Mutating an antibody Fv against MIX23

The target is the protein MIX23 from winged insects (Pterygota), and the sequence used here may represent one domain of it. The binding site combines the target's N-terminal tail and the helix that follows with a second helical stretch farther along the chain.

Target sequence: MAALCLDFLGFQEALKKMRDVDDKIIYALNALPTESFKGQVNSESTCRDLYAKLQESHLARQESIRSCITISASNLKKLREKRETQPDDVDTDNQFRAEQRKLRVLQAELNVEDIIKDRSYKTFNERCRSYFHAGQ

Starting Fv: VH: QITLKESGPTLVKPTQTLTLTCTFSGFSLSIDLYGPSWIRQPPGKALEWLALISLSGIQYNNPSLKSRLTVTKDTSKNQVVLTMTNMDPVDTATYYCARVGPFGQFDYWGQGTLVTVSS VL: DIQMTQSPSSLSTSVGDRVTITCRASQGIDKFLAWYQQKPGKAPKLLIYEASRLQSGVASRFSGSGSGTDFTFTISSLQPEDVATYFCQQADDTAFTFGQGTKLEIK

Modelled complex:
Amino acid sequence: MAALCLDFLGFQEALKKMRDVDDKIIYALNALPTESFKGQVNSESTCRDLYAKLQESHLARQESIRSCITISASNLKKLREKRETQPDDVDTDNQFRAEQRKLRVLQAELNVEDIIKDRSYKTFNERCRSYFHAGQ
Amino acid sequence: QITLKESGPTLVKPTQTLTLTCTFSGFSLSIDLYGPSWIRQPPGKALEWLALISLSGIQYNNPSLKSRLTVTKDTSKNQVVLTMTNMDPVDTATYYCARVGPFGQFDYWGQGTLVTVSS
Amino acid sequence: DIQMTQSPSSLSTSVGDRVTITCRASQGIDKFLAWYQQKPGKAPKLLIYEASRLQSGVASRFSGSGSGTDFTFTISSLQPEDVATYFCQQADDTAFTFGQGTKLEIK
């Protein structure tokens, strides 16, 4: 079980902090020189470095969210089976509903992550496409 | 580059308390989503997970050792400390710190430190 | 605690051979399983996580498969540097547990 999913409130706070890393990368991209010949070599190196950091940051967040979703889905499957064999167990029903809410929040966080990724990649291309192609 | 290093005594007498420190380089414990963890390996035997501490400071311990273990985190020094009470010769092992990843995998390990418990 | 049982406990084979090691969990662990390589005097090295995902920087001859209770680790073509002990580890429960290991040697 992923350590961050054991502490869901801590996970949500950590995710917010990690997303601030992307904001710093976007600020760095927006500060790149737009027309200087002497800046072209430094801009390619800077673009390569910022792309790597952007990928690293997104992959780390995505893996953490996806792991929590996978664990929560596995827990829901176990709780659903227990609900079916013990239909009057209030504690099992409460646990199932709480885990279901957690899974919905996690799925929403994954959707937010996709939106952030798309925005960051778009900004990266707008600032860096003349210096560095991401598919290389 | 992410590195972890264990430090502390290599010889401990029975009943004494063991204190080990893990120092992290190349990432920050204040923003790391992956929790630090302690794992041991008696000579020639399987690895045994001891404990981890969450980002918000919640400690999770191996149930068989729960009363003996305390894990604390000092984010300003980028360190995690394991305290294990009432050491016994059966606790002789190599002690590792490691980083636990998003699927519960231990992706980075320290070199380990052999702790011998004998009178 | 979830018990992890590996087989075989040791294996001797030739360079270039396909190696298969199995790991069985005492209860379902979904795909929350990792594989490690450990050489004498060294810390374990992560090879595979989430049952089948290759860790960055690990050679593609290593692979893993399975879900639930039965898992398989494979080296497609054994190399001399693969002499080591291999461990599985479950990550479904916070009381993470490791297999006893499989010692791999070259004939």
């Amino acid at each position: 079980m992923a350590a961050l999913c054991l502490d869901f409130l801590g996970f949500q706070e950590a995710l917010k902090k990690m997303r601030d890393v992307d904001d710093k990368i976007i600020y760095a991209l927006n500060a790149l020189p737009t027309e200087s010949f002497k800046g072209q070599v430094n801009s390619e190196s800077t673009c390569r470095d910022l792309y790597a950091k952007l990928q690293e940051s997104h992959l780390a967040r995505q893996e953490s969210i996806r792991s929590c979703i996978t664990i929560s889905a596995s827990n829901l499957k176990k709780l659903r089976e227990k609900r079916e064999t013990q239909p009057d167990d209030v504690d099992t029903d409460n646990q199932f509903r709480a885990e279901q809410r957690k899974l919905r929040v996690l799925q929403a966080e994954l959707n937010v992550e996709d939106i952030i990724k798309d925005r960051s990649y778009k900004t990266f291309n707008e600032r860096c496409r003349s210096y560095f192609h991401a598919g290389q | 580059q992410i590195t972890l290093k264990e430090s502390g005594p290599t010889l401990v007498k029975p009943t004494q308390t063991l204190t080990l420190t893990c120092t992290f380089s190349g990432f920050s414990l204040s923003i790391d989503l992956y929790g630090p963890s302690w794992i041991r390996q008696p000579p020639g035997k399987a690895l045994e997970w001891l404990a981890l501490i969450s980002l918000s400071g919640i400690q999770y311990n191996n149930p068989s050792l729960k009363s003996r273990l305390t894990v604390t985190k000092d984010t300003s020094k980028n360190q995690v400390v394991l305290t294990m009470t009432n050491m016994d010769p059966v606790d002789t092992a190599t002690y590792y710190c490691a980083r636990v990843g998003p699927f519960g995998q231990f992706d980075y390990w320290g070199q380990g430190t052999l702790v011998t418990v004998s009178s | 605690d979830i018990q992890m049982t590996q087989s075989p406990s040791s294996l001797s084979t030739s360079v270039g051979d396909r190696v298969t090691i199995t790991c069985r969990a005492s209860q379902g662990i979904d795909k929350f399983l990792a594989w490690y390589q450990q050489k004498p005097g060294k810390a374990p090295k992560l090879l595979i996580y989430e049952a089948s995902r290759l860790q960055s920087g690990v050679a593609s001859r290593f692979s893993g498969s399975g879900s639930g209770t039965d898992f398989t680790f494979t080296i497609s073509s054994l190399q001399p540097e693969d002499v080591a002990t291999y461990f599985c580890q479950q990550a479904d429960d916070t009381a993470f547990t490791f297999g006893q290991g499989t010692k791999l040697e070259i004939k």

All structures and binding outcomes described here are computed rather than measured. Residues are numbered sequentially along each chain, not by an antibody scheme. Each mutant is made from, and compared with, the working design, meaning the best design so far.

We begin with heavy-chain S54H + light-chain F32Q. The serine, in CDR-H2, hydrogen-bonds to target D7, and the phenylalanine, in CDR-L1, rests against target T70 and I71. The pair is worth a look because it greatly impairs predicted binding. The complex cannot be modelled reliably, so its contacts are unknown. Histidine may be too bulky to replace the small hydroxyl donor, or glutamine too polar to replace the ring.

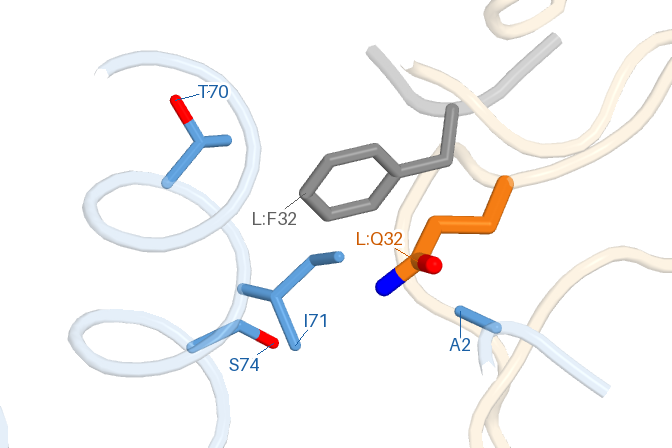
Light-chain F32Q is shown near target T70, I71 and S74, with the old side chain gray, the new one orange and target residues blue. Throughout, dashed lines are the polar contacts of just the one model drawn; the description keeps to bonds found in a majority of the models.

Heavy-chain L33F + Q59E changes a CDR-H1 leucine that touches target L4 and A14, along with a CDR-H2 glutamine that makes no lasting contact. In this mutant, predicted recognition of the target is about the same, and neither mutation is kept. The ring lies among target F11, A14, L15, M18, R61 and S64, while the glutamate stays out of contact. This largely nonpolar patch apparently accepts a bigger side chain without rewarding it.

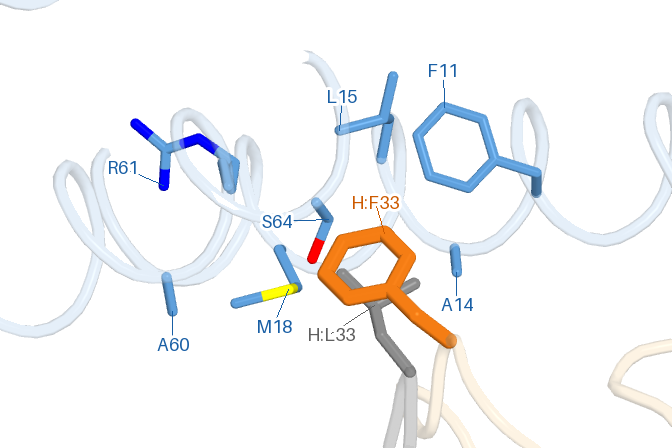
Heavy-chain L33F is shown with target F11, A14, L15, M18, R61 and S64.

In heavy-chain P102T + light-chain E50D, the original CDR-H3 proline lies against target E63 and hydrogen-bonds through its backbone to target S67. The CDR-L2 glutamate forms a salt bridge with target R66. Against the target, this form is predicted to perform far worse than the working design, and no dependable structure emerges. Threonine may loosen the loop, and the shorter aspartate may fall short of the arginine.

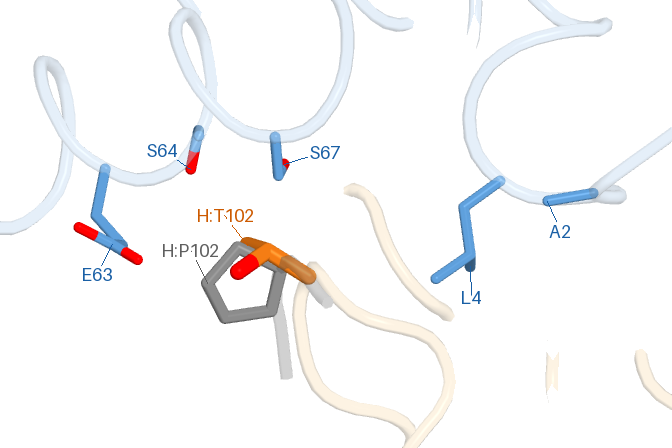
Heavy-chain P102T is shown with target E63, S64 and S67.

Heavy-chain P102F + light-chain E50L puts hydrophobic side chains at the same positions, facing target E63, S67 and R66. Under these mutations, the interface is expected to become weaker. The binding geometry is uncertain, but leucine cannot form a salt bridge, and phenylalanine may crowd the helix.

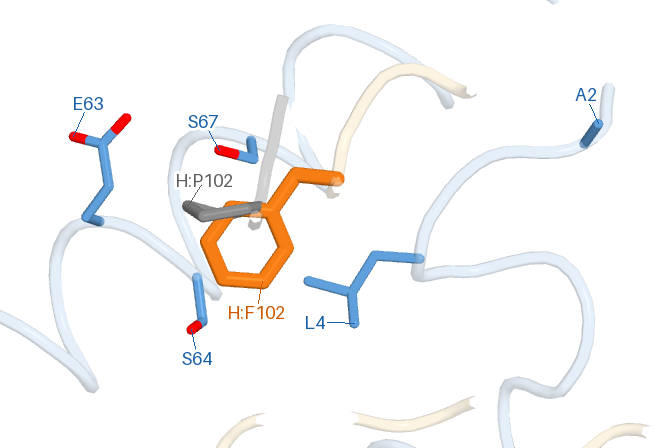
Heavy-chain P102F is shown with target E63, S64 and S67.

Heavy-chain L55N + light-chain E50D replaces a CDR-H2 leucine touching target A14 and shortens the partner of target R66. The resulting complex is predicted to be much looser than that of the working design, and the new side chains cannot be placed with confidence. Both mutants containing light-chain E50D fare very poorly, which casts suspicion on it, although neither tests it alone.

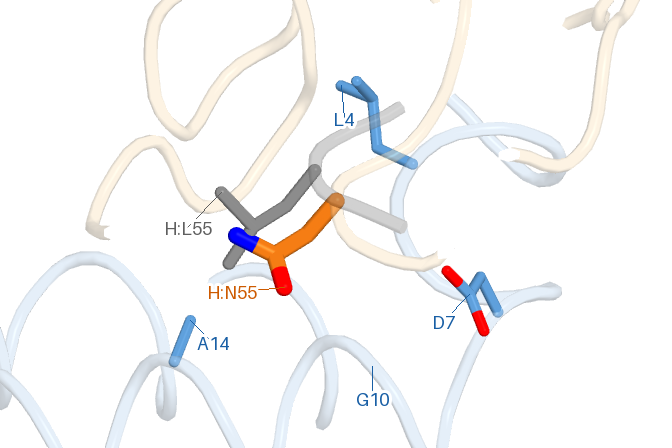
Heavy-chain L55N is shown with target L4, D7, G10 and A14.

Heavy-chain P102E + F103N alters neighboring CDR-H3 residues that together contact target E63 and S67. After these mutations, the Fv is expected to bind more loosely. There is no trustworthy model of the contacts, but the new glutamate could repel target E63, and asparagine gives up nonpolar surface. The starting Fv remains the working design.

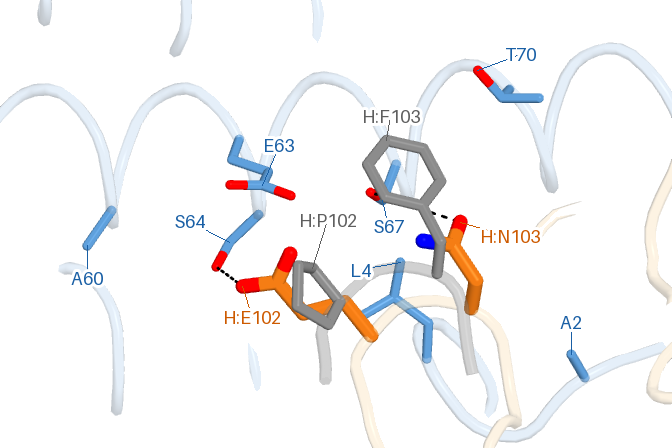
Heavy-chain P102E + F103N is shown with target E63, S64, S67 and T70.

In heavy-chain F103L + light-chain A91S, the original phenylalanine leans on target S67, and the CDR-L3 alanine shares a backbone hydrogen bond with target M1. The pair merits attention because it greatly improves predicted binding, and it becomes the working design. The leucine reaches target I71 as well as S67, while the serine keeps the backbone bond. Elsewhere, heavy-chain L33 gains target L15 and R61, heavy-chain L55 trades target A14 for L4, and heavy-chain P102 leaves target E63. A smaller hydrophobic residue may let the Fv settle more snugly, though the credit cannot be divided between the mutations.

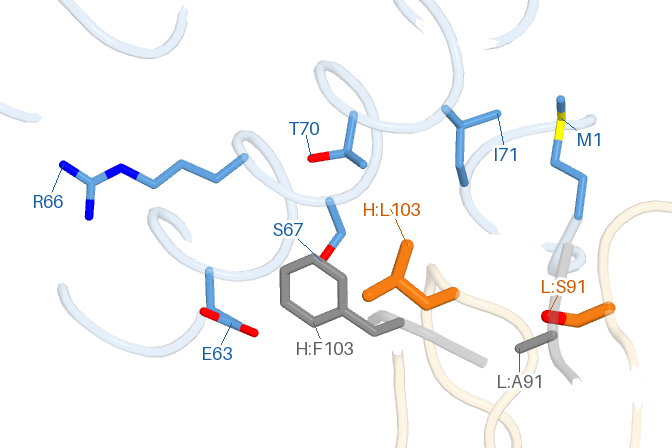
Heavy-chain F103L + light-chain A91S is shown with target M1, S67, T70 and I71.

Heavy-chain G101P replaces a CDR-H3 glycine that only grazes target A2. In this mutant, predicted recognition is better, and the proline is carried forward. It merely brushes target L4, but other contacts shift: heavy-chain Y60 moves from target L6 to A3, and light-chain D92 gains a backbone hydrogen bond with target M1. Since proline restricts the backbone, it may help by holding the loop in a suitable shape.

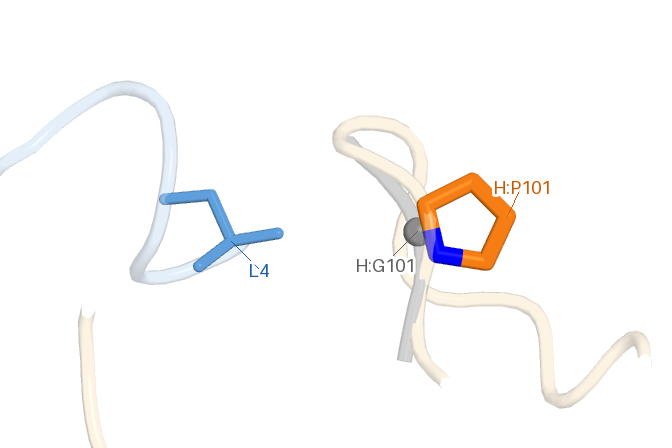
Heavy-chain G101P is shown with target L4.

Heavy-chain L33D changes a leucine now nestled among target F11, A14, L15, M18, R61 and S64. This form is computed to perform far worse than the working design. The aspartate makes only glancing contact with target F11 and S64. Burying a charge is costly, and this patch seems to need the nonpolar bulk that leucine or phenylalanine supplies.

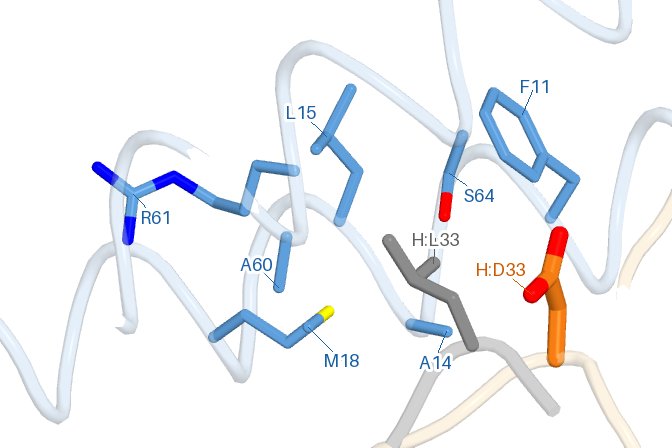
Heavy-chain L33D is shown with target F11, A14, L15, M18, R61 and S64.

Heavy-chain I31T alters a CDR-H1 isoleucine that skims target A14, K17, M18 and V21. Under this mutation, the modelled interface becomes neither appreciably stronger nor weaker, so the isoleucine stays. Threonine retains just a faint contact with target M18, suggesting that the lost contacts contribute little.

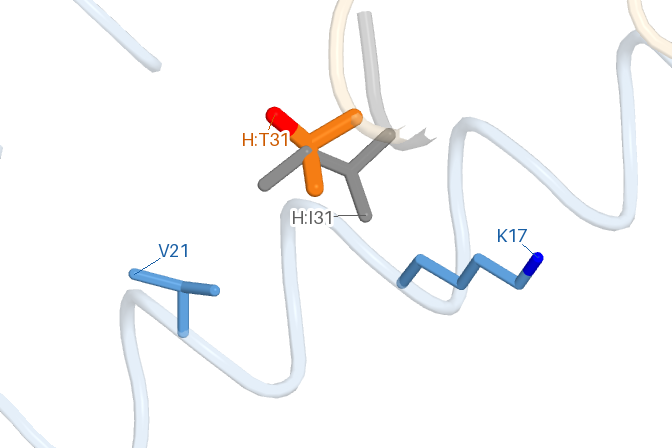
Heavy-chain I31T is shown with target K17 and V21.

Heavy-chain L55F + Y60G changes the CDR-H2 leucine, now against target L4, G10 and F11, and a tyrosine resting on target A3. The complex is predicted to be about as tight as before, and the pair is not kept. Phenylalanine lies along target G10, E13, A14 and K17, while glycine makes no steady contact. Both mutations may be neutral, or a gain at one may offset a loss at the other.

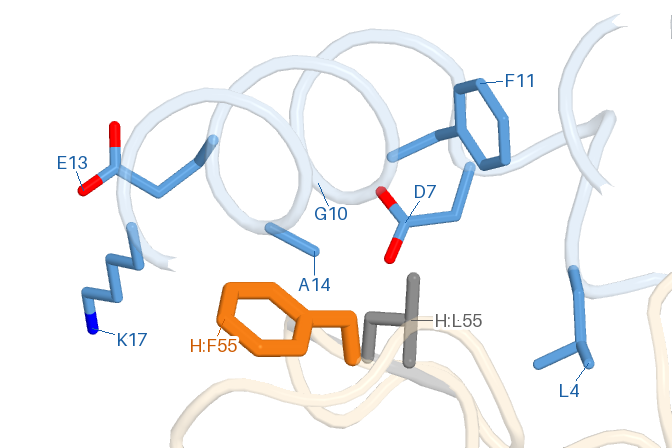
Heavy-chain L55F is shown with target G10, E13, A14 and K17.

Heavy-chain L55G removes the side chain touching target L4, G10 and F11. After this mutation, the Fv is expected to bind much as before, and the working design stands. Glycine scarcely reaches target L4, and some contacts with target D7 lapse, but heavy-chain D32 gains a salt bridge with target K17. The leucine appears dispensable, perhaps because other residues compensate.

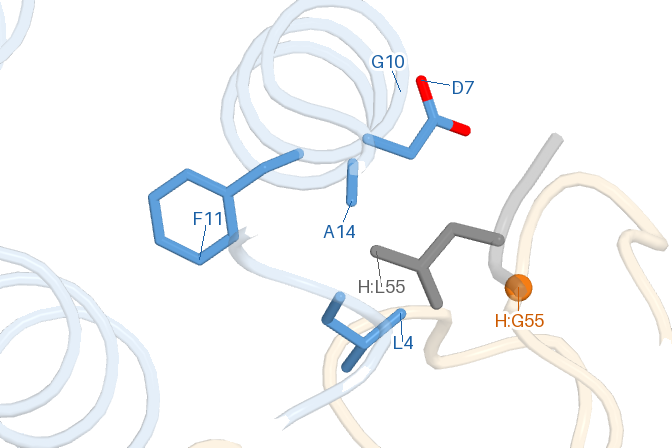
Heavy-chain L55G is shown with target L4, D7, G10 and F11.

Heavy-chain I31M + light-chain F32Y changes the isoleucine that skims the first helix and the phenylalanine that now covers target M1, T70, I71 and S74. The pair is instructive because it greatly impairs predicted binding. Methionine rests on target K17, while tyrosine keeps target I71 and S74 but loses M1 and T70. The added hydroxyl may displace the ring, though the methionine could also be responsible.

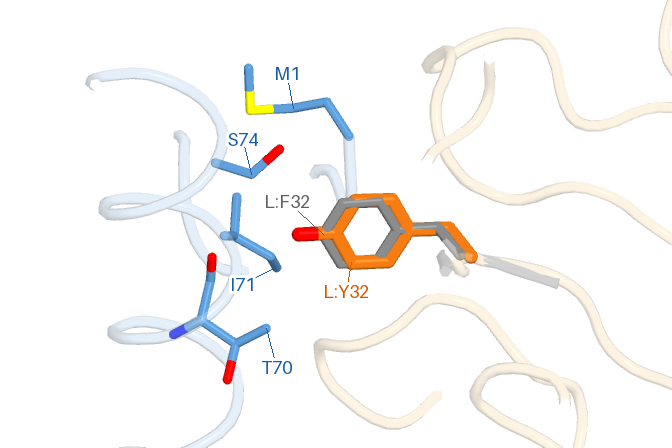
Light-chain F32Y is shown with target M1, T70, I71 and S74.

Light-chain F32N changes only that ring over target M1, T70, I71 and S74. In this mutant, predicted recognition is far poorer. Asparagine holds no stable contact with the target. The loss can here be assigned to one position, and it suggests a need for close nonpolar packing, consistent with the mutants carrying glutamine or tyrosine there.

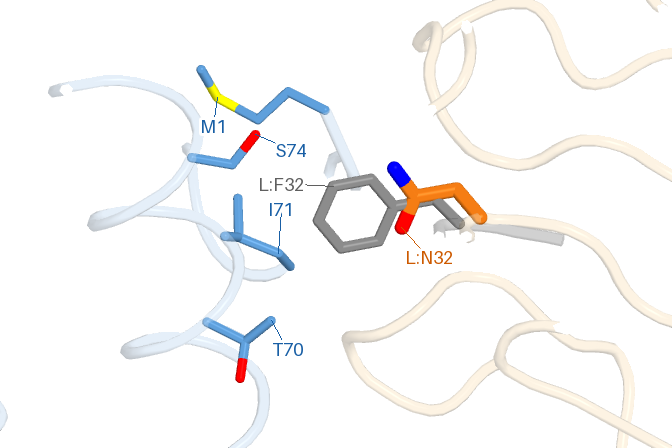
Light-chain F32N is shown with target M1, T70, I71 and S74.

Heavy-chain L55Y + light-chain F96L replaces the leucine against target L4, G10 and F11, and a CDR-L3 phenylalanine that has no steady contact in the working design. This form is predicted to perform better than the working design, and both mutations are kept. Tyrosine lies along target G10, E13, A14 and K17, as phenylalanine does at that position, but also hydrogen-bonds to K17. That bond may explain the gain, although the new light-chain leucine, itself out of contact, could act indirectly.

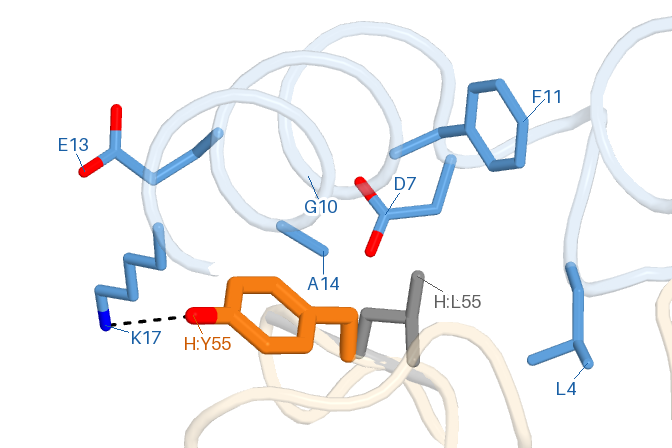
Heavy-chain L55Y is shown with target G10, E13, A14 and K17.

The best design overall carries heavy-chain L55Y + G101P + F103L and light-chain A91S + F96L. It is predicted to bind far better than the starting Fv, and its interface is modelled with confidence.

Final Fv: VH: QITLKESGPTLVKPTQTLTLTCTFSGFSLSIDLYGPSWIRQPPGKALEWLALISYSGIQYNNPSLKSRLTVTKDTSKNQVVLTMTNMDPVDTATYYCARVPPLGQFDYWGQGTLVTVSS VL: DIQMTQSPSSLSTSVGDRVTITCRASQGIDKFLAWYQQKPGKAPKLLIYEASRLQSGVASRFSGSGSGTDFTFTISSLQPEDVATYFCQQSDDTALTFGQGTKLEIK

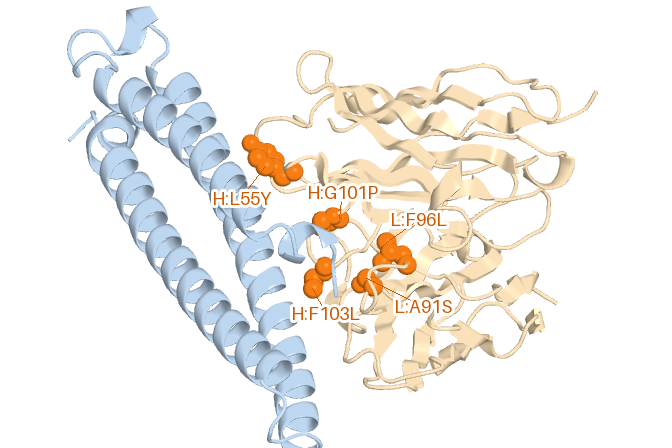
The whole final complex is shown with the target pale blue, the Fv pale orange and the side chains that differ from the start as orange spheres.

Against MIX23, the predictions favor hydrophobic anchors at two positions: leucine or phenylalanine at heavy-chain 33, between the helices, and phenylalanine at light-chain 32, over target T70, I71 and S74. In CDR-H3 they favor proline at heavy-chain 101 and, on evidence from paired mutations, proline at 102 and leucine at 103, the latter together with light-chain S91. Heavy-chain 55 is more tolerant, but does best as a tyrosine reaching target K17, together with light-chain L96.

Polar contacts complete the favored interface, though none is tested alone: heavy-chain S54 and S56 hydrogen-bond to target D7, and light-chain R53 and D92 pair with target E63 and K78, respectively. The predictions argue most directly against short charged or polar side chains at the anchors. Less directly, they discourage tyrosine at light-chain 32 and replacement of heavy-chain P102 or light-chain E50.